# Nanobody substitutions against an Actinopolyspora gamma-glutamylcyclotransferase

A glutamate set among tyrosines was the most distinctive residue of this site on gamma-glutamylcyclotransferase from Actinopolyspora.

Target sequence: MLGHDEERPWRVAVYGTLRSGCSAGELMAPLVTVREDDTVLAGRLYDTGRGYPAFLPGEPPDDGARGVPAEVYVLRQPERALPVLDRYEGPDYARRVFTLRDGRRCWVYVWTRPVTGMAELPWGWCRL

Starting nanobody: QLQLVESGGGLVQPGGSLRLSCAASGFIVSGYNMAWVRQPHGKGLEYIATILPDGDIIWYSDSVKGRFTISRDNAKNTLYLQMNSLKPEDTAMYYCARLPEGKSASASEYKGQGTQVTVSS

Predicted structure:
Amino acid sequence: MLGHDEERPWRVAVYGTLRSGCSAGELMAPLVTVREDDTVLAGRLYDTGRGYPAFLPGEPPDDGARGVPAEVYVLRQPERALPVLDRYEGPDYARRVFTLRDGRRCWVYVWTRPVTGMAELPWGWCRL
Amino acid sequence: QLQLVESGGGLVQPGGSLRLSCAASGFIVSGYNMAWVRQPHGKGLEYIATILPDGDIIWYSDSVKGRFTISRDNAKNTLYLQMNSLKPEDTAMYYCARLPEGKSASASEYKGQGTQVTVSS
């Protein structure tokens, strides 16, 4: 049972410090059952200057082919995992449900503050 | 100031058991995401077991699942790793780690100095 897949998905897409191999990526392991195919989120990524990025959804840059690389995970128990992730992300981020180009629905942590003065990151965070 | 001190490593034969301890000071272990991490000589770090503050969320890597058990003793502020059915492939330096609790620099991962485990016949 996928548990509210249409309105409360069991998937999360991570693009920043929670990505595999990034500074907090190991937090994901106890929270997830499987990593699915990676995706590219429609939007832009900014460097907060504090060691983590800010994602804003919307149209990608004019060079068109880029969005924000992200890893997609299925949560083991969303009702337990999402509060852990919310606490990790903190109050400057809000969870939003996105529909990916391939139809998968997932949570994404969206930056809620201005990005004035932040450098844009066209290649994503913590490149592989 | 934060401190993590691992102990209990040593030389053991294949099939043997060891219990690692990680004594913490400067913070309460039960309030944090804690992990055991190992590094075989000449290789990268491998996260092998994690326990979250909820106490109910525990994760093990496939390489140790069914053989190793992470636990904690709140009265002693200590994290444990019970290692059974040890294999030569488990030979590594073992570290106790406090995982990041948030995005700020002050929430960075902390690791102890490590304790060596050597599994050899």
């Amino acid at each position: 049972m996928l548990g509210h897949d249409e309105e409360r998905p069991w998937r999360v897409a991570v693009y920043g410090t929670l990505r595999s191999g990034c500074s907090a990526g190991e937090l994901m392991a106890p929270l997830v059952t499987v990593r699915e195919d990676d995706t590219v989120l429609a939007g832009r990524l900014y460097d907060t200057g504090r060691g983590y990025p800010a994602f804003l959804p919307g149209e990608p840059p004019d060079d068109g082919a880029r969005g924000v690389p992200a890893e997609v995970y299925v949560l083991r128990q969303p009702e337990r995992a999402l509060p852990v992730l919310d606490r990790y992300e903190g109050p400057d981020y809000a969870r939003r449900v996105f529909t990916l180009r391939d139809g998968r629905r997932c949570w994404v942590y969206v930056w809620t503050r201005p990005v004035t003065g932040m450098a844009e990151l066209p290649w994503g965070w913590c490149r592989l | 100031q934060l401190q993590l001190v691992e102990s209990g490593g040593g030389l053991v034969q294949p099939g043997g058991s060891l219990r690692l301890s990680c004594a913490a000071s400067g913070f309460i272990v039960s309030g944090y995401n804690m992990a055991w991490v190992r590094q075989p000589h000449g290789k990268g770090l491998e996260y092998i077991a994690t326990i979250l503050p909820d106490g109910d969320i525990i994760w093990y890597s496939d390489s140790v699942k069914g053989r190793f058990t992470i636990s904690r003793d709140n009265a002693k502020n200590t994290l444990y790793l019970q290692m059974n059915s040890l294999k030569p492939e488990d030979t590594a330096m073992y570290y106790c780690a406090r995982l990041p609790e948030g995005k700020s620099a002050s929430a960075s991962e902390y690791k102890g100095q490590g304790t060596q485990v050597t599994v050899s016949s």

Numbering ran sequentially along each chain, without an antibody scheme. The glutamate, target Glu89, formed a salt bridge with binder Lys103, which lay against target Tyr52, Tyr88 and Tyr93. Binder Thr50, Leu52 and Trp59 gathered around target Pro30. All structures and substitution effects came from a model's predictions, and none was measured. Each candidate was compared with the best design so far, called the reference.

## 1. Position 52

Binder Leu52, which rested on target Pro30 and Val84, was changed to Ile. Predicted binding improved, and the candidate became the reference. Ile52 kept both contacts, while binder Asp54 gained target Val84 and a salt bridge to Arg87, and the binder's Gly55 backbone hydrogen-bonded to target Arg80. Binder Lys103 lost its hydrogen bond to target Tyr93. Branching nearer the backbone may have settled the surrounding loop.

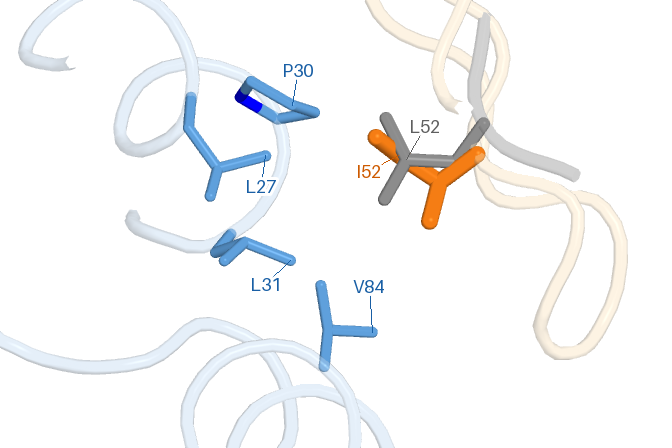
Leu52 to Ile, with the old side chain gray, the new one orange, and target Leu27, Pro30, Leu31 and Val84 blue. In every panel, a dashed line is a polar contact in that particular model; the text follows the consensus of the predictions, so the two can differ.

## 2. Positions 33 and 53

This candidate combined Asn33 to Leu with Pro53 to Arg. The asparagine had touched target Leu27, and the proline had no consistent partner. It scored far below the reference and could not be placed reliably. An arginine near target Arg87 may have been repelled, although neither substitution was isolated.

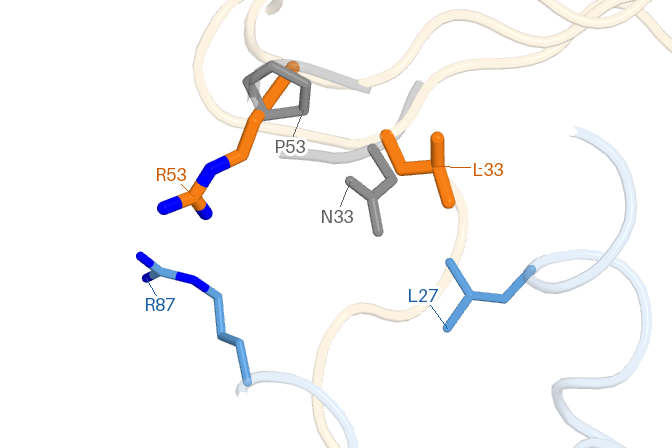
Asn33 to Leu and Pro53 to Arg, with target Leu27 and Arg87.

## 3. Positions 55 and 101

Binder Gly55, whose backbone bonded to target Arg80, became Leu, and Glu101, salt-bridged to target Arg87, became Asp. Predicted affinity fell sharply, leaving no dependable complex. The loop may have needed glycine's flexibility, or the shorter acid may have reached the arginine poorly.

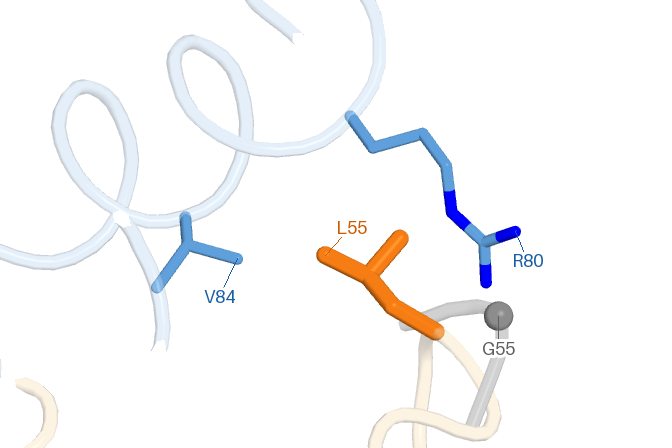
Gly55 to Leu beside target Arg80 and Val84.

## 4. Position 100

Pro100 to Gly changed a binder residue that sat against target Ala24. This single substitution was predicted to be very harmful, and the binding geometry became uncertain. Proline probably supplied both a compact contact and a backbone restraint that glycine lacked.

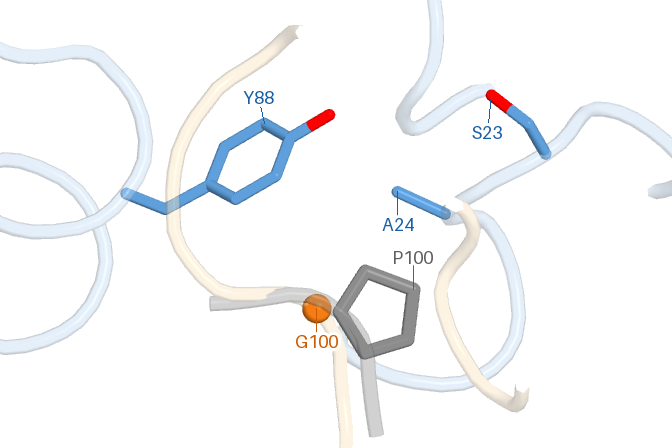
Pro100 to Gly near target Ser23, Ala24 and Tyr88.

## 5. Positions 100 and 101

Pro100 to Ile and Glu101 to Tyr replaced the binder's partners for target Ala24 and Arg87, respectively. The candidate was expected to be a much weaker binder, with no trustworthy placement. Extra nonpolar surface apparently could not make up for losing the proline ring, the negative charge, or both.

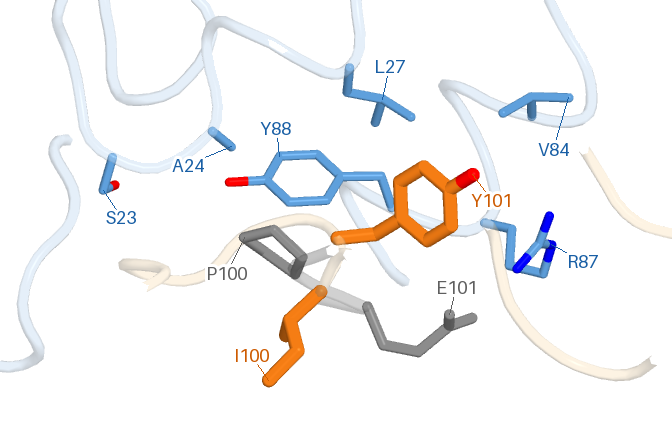
Pro100 to Ile and Glu101 to Tyr, overlaid on the earlier pose near target Ala24, Leu27, Arg87 and Tyr88.

## 6. Positions 57 and 103

Ile57 to Asp altered a contact with target Pro30 and Arg80. Lys103 to Tyr replaced the residue that met target Glu89 and its tyrosines and, in this reference, hydrogen-bonded to target Thr17. Predicted binding was greatly reduced, and the new contacts were unresolved. Losing either the nonpolar contact or the lysine's charge could have been responsible.

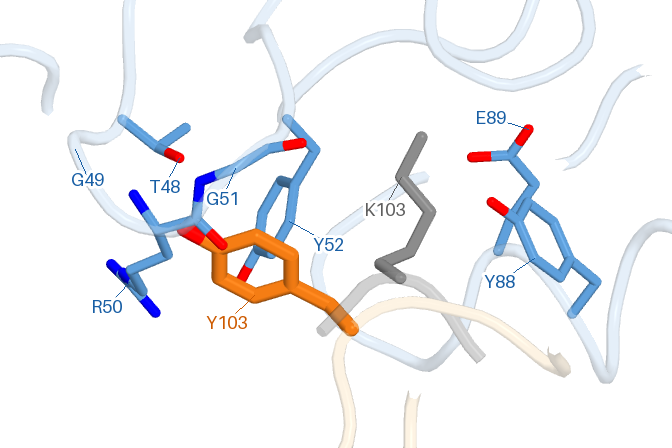
Lys103 to Tyr, overlaid on the earlier pose near target Arg50, Tyr52, Tyr88 and Glu89.

## 7. Position 59

Binder Trp59, which covered target Ala29 and Pro30, was changed to Val. The candidate scored far below the reference, without a convincing docked structure. Valine was probably too small to span the helical surface that the broad indole ring had covered.

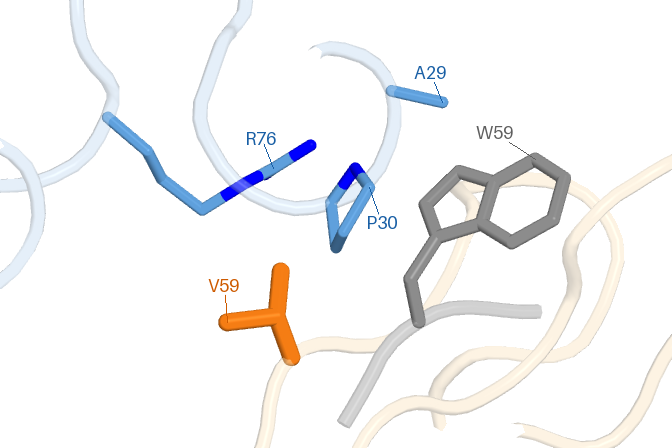
Trp59 to Val with target Ala29, Pro30 and Arg76.

## 8. Positions 33 and 101

Asn33 to Tyr, beside target Leu27, accompanied Glu101 to Val, at the salt bridge to target Arg87. Predicted affinity dropped steeply, and no reliable interface emerged. Crowding by the tyrosine and loss of the charge pair were both plausible causes.

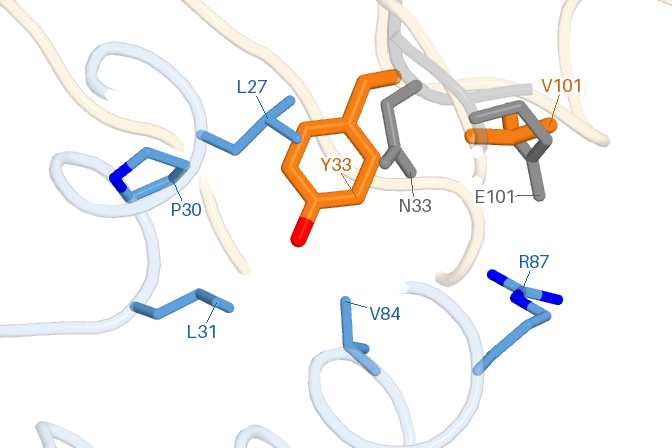
Asn33 to Tyr and Glu101 to Val, with target Leu27, Pro30, Val84 and Arg87.

## 9. Positions 56 and 107

The substitutions were Asp56 to Glu and Ala107 to Gln. The aspartate had only grazed target Arg80, and the alanine had no lasting target contact. Predicted affinity rose substantially, and both were carried into the new reference. Glu56 still only brushed the arginine and Gln107 found no steady partner, so the contacts did not explain the gain.

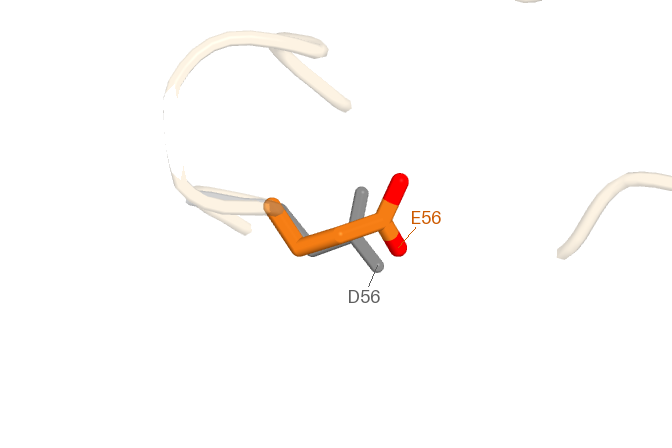
Asp56 to Glu, with no target residue near enough to draw.

## 10. Positions 100 and 104

Binder Pro100, against target Ala24, became Leu, while Ser104, at the edge of target Tyr52, became Ile. The pair was predicted to be strongly harmful and left the binder's position in doubt. Another setback on replacing Pro100 suggested that its ring mattered, though Ile104 may have contributed.

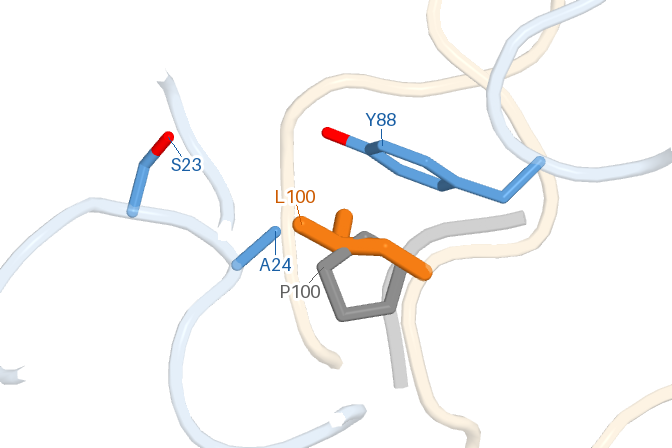
Pro100 to Leu near target Ser23, Ala24 and Tyr88.

## 11. Positions 59 and 103

Trp59 to Ile changed the cover over target Ala29 and Pro30, and Lys103 to Leu changed the partner of target Glu89 and its tyrosines. A much weaker binder was predicted, with no credible pose. Nonpolar character alone seemed insufficient, since isoleucine lacked the indole's breadth and leucine the lysine's charge.

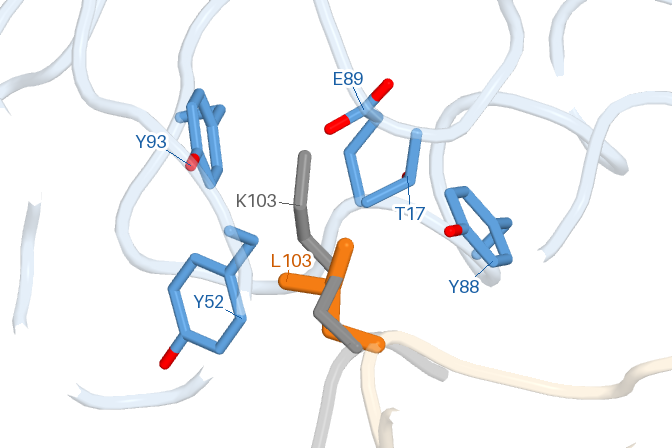
Lys103 to Leu among target Thr17, Tyr52, Tyr88, Glu89 and Tyr93.

## 12. Positions 52 and 102

Ile52 to Leu restored the original residue over target Pro30 and Val84, while Gly102 to Tyr replaced a glycine that skimmed target Tyr88. The candidate scored far below the reference.

Leu52 kept both contacts, Tyr102 leaned on and hydrogen-bonded to target Arg87, and binder Lys103 gained a backbone hydrogen bond with target Tyr88. However, binder Asp54 left target Val84 and Arg87 for Arg80, and binder Gly55 lost its bond to that arginine. Undoing the first candidate's gains may have accounted for part of the fall.

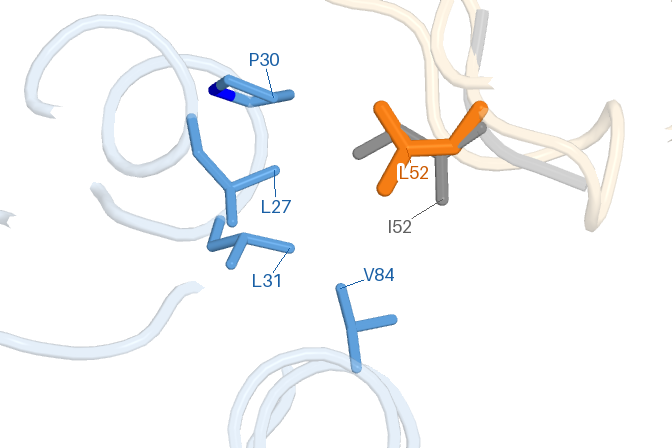
Ile52 to Leu with target Leu27, Pro30, Leu31 and Val84.

## 13. Positions 102 and 103

Gly102 to Ile, at the fringe of target Tyr88, was paired with Lys103 to Met, at the salt bridge to target Glu89. Predicted binding was severely reduced, and the complex was too uncertain to interpret. Methionine approximated lysine's shape without its charge, which may have mattered, as may the added bulk at position 102.

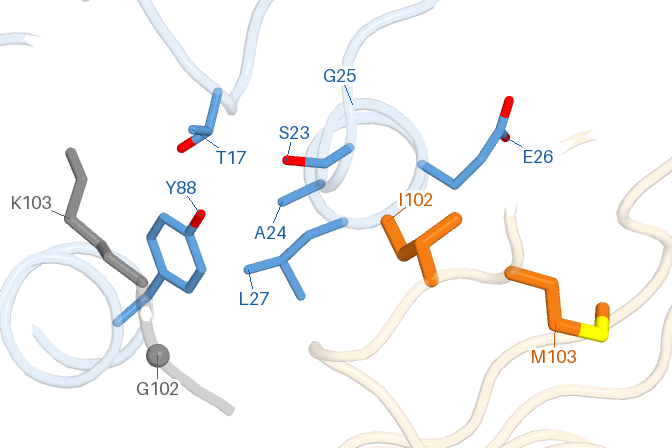
Gly102 to Ile and Lys103 to Met, overlaid on the earlier pose near target Thr17, Ala24, Leu27 and Tyr88.

## 14. Positions 32 and 104

Tyr32 to Ser changed a residue with no regular target contact, and Ser104 to Thr one that lightly met target Tyr52. The pair was predicted to be helpful and entered the reference. Neither new residue held a target contact, but binder Pro100 gained target Tyr88, and binder Lys103 regained its hydrogen bond to target Thr17. The benefit was possibly indirect, through loop shape.

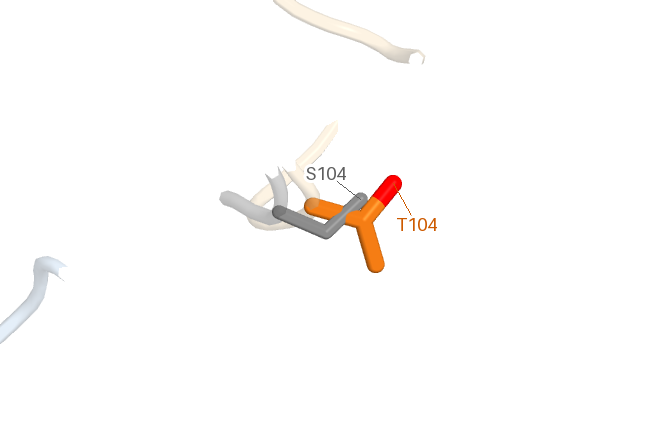
Ser104 to Thr, with no target residue within drawing distance.

## 15. Positions 53 and 102

Pro53 to Asp and Gly102 to Tyr replaced residues in marginal contact with target Arg87 and Tyr88, respectively. Predicted affinity fell. Asp53 met target Val84 and salt-bridged to Arg87, against which the new tyrosine also rested. Binder Ile52 gained target Leu27 and Leu31, but both it and binder Asp54 lost target Val84, and binder Asn33 lost a hydrogen bond it had by then formed to target Arg87. The new contacts seemingly displaced more useful ones.

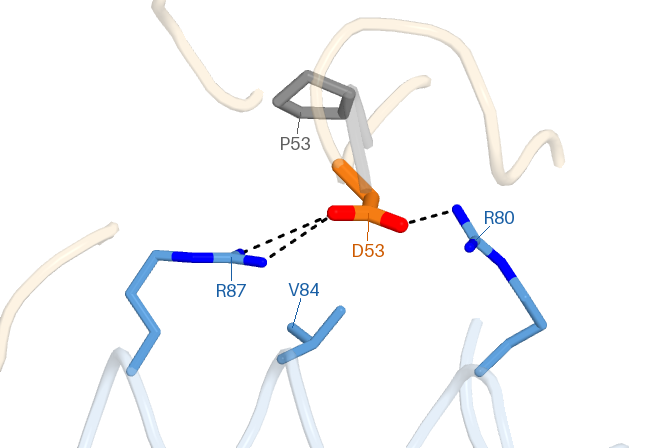
Pro53 to Asp beside target Arg80, Val84 and Arg87.

## 16. Positions 101 and 109

Binder Glu101, paired with target Arg87, became Val, and Glu109, without a stable target partner, became Lys. The candidate scored below the reference. Val101 only grazed target Arg87 and Tyr88, while Lys109 salt-bridged to target Glu26 and hydrogen-bonded to the target's Ser23 backbone. The new charge pair may have only partly offset the lost one.

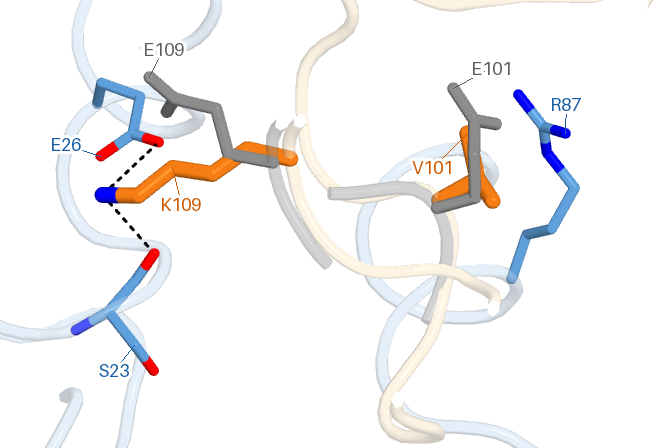
Glu101 to Val and Glu109 to Lys, with target Ser23, Glu26 and Arg87.

## 17. Positions 53 and 101

Pro53 to Asp and Glu101 to Val both lay near target Arg87, which the proline had brushed and the glutamate had salt-bridged. The result was expected to be a far weaker binder. Asp53 formed its own bridge to the arginine, but Val101 scarcely reached it and binder Asn33 lost its bond there. Binder Ile52 and Asp54 also left target Val84. The acid's position evidently mattered as well as its charge.

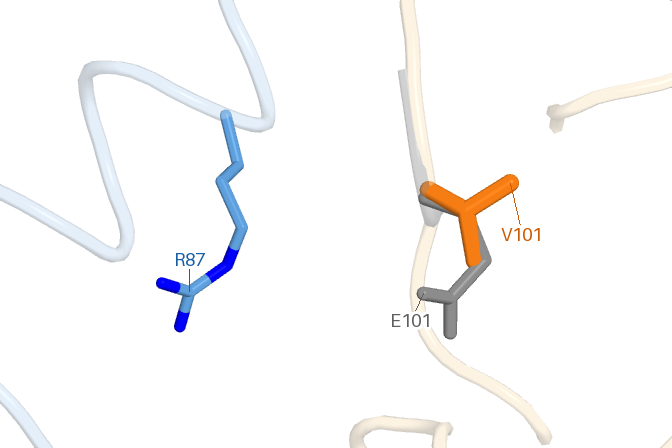
Glu101 to Val beside target Arg87.

## 18. Position 102

Gly102 to Tyr, at the faint contact with target Tyr88, was made alone. Predicted binding was reduced. Tyr102 lay against target Arg87, and binder Lys103 gained a backbone hydrogen bond with target Tyr88. Binder Asn33, Pro100 and Lys103 lost their links to target Arg87, Tyr88 and Thr17, respectively. The ring probably disturbed a fit that glycine had allowed.

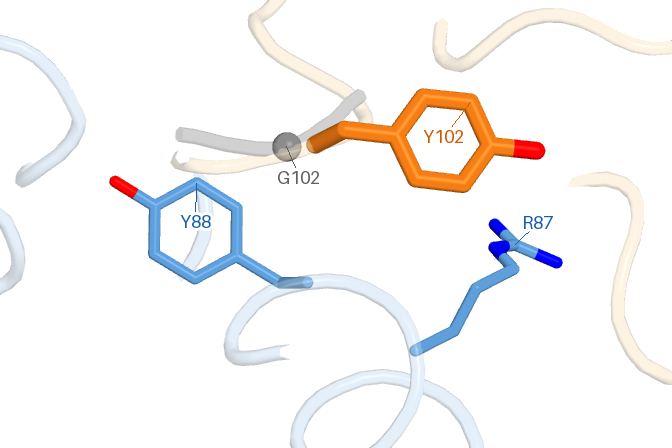
Gly102 to Tyr with target Arg87 and Tyr88.

## The final design and the target's preferences

Candidate 14 was the best overall and scored far above the start. It carried Tyr32 to Ser, Leu52 to Ile, Asp56 to Glu, Ser104 to Thr and Ala107 to Gln, and its interface was predicted with confidence.

Final sequence: QLQLVESGGGLVQPGGSLRLSCAASGFIVSGSNMAWVRQPHGKGLEYIATIIPDGEIIWYSDSVKGRFTISRDNAKNTLYLQMNSLKPEDTAMYYCARLPEGKTASQSEYKGQGTQVTVSS

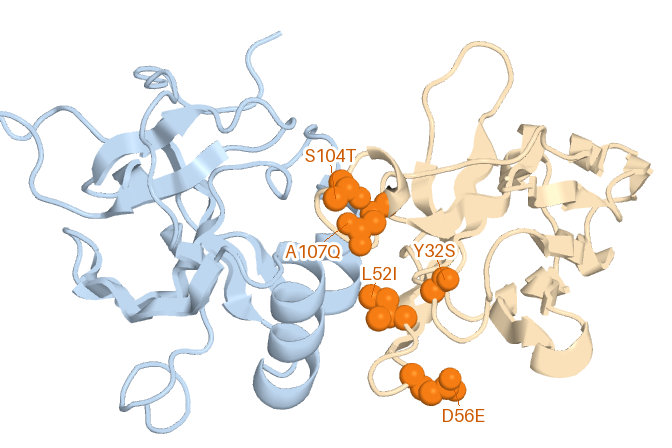
The final complex, with the target pale blue, the binder pale orange and side chains differing from the start as orange spheres.

The predictions favored a long, positive side chain at binder position 103, reaching target Glu89 among the tyrosines. Around target Arg87 they favored the binder's acidic Asp54 and Glu101 with polar Asn33. The case for these residues rested on contacts and, Asp54 aside, on paired substitutions.

Single substitutions gave firmer support to branched Ile52 over target Pro30 and Val84, broad aromatic Trp59 over target Ala29 and Pro30, rigid Pro100 against target Ala24, and minimal Gly102. Binder Tyr47, Thr50, Gly55 and Ile57 completed the interface along target Glu26, Pro30 and Arg80.

The predictions disfavored shrinking Trp59, replacing Pro100 or enlarging Gly102, along with every candidate that removed the charge at binder position 101 or 103. They favored a subtle change of shape at position 52 and substitutions at or beyond the interface's edge over new contacts gained at the expense of existing ones.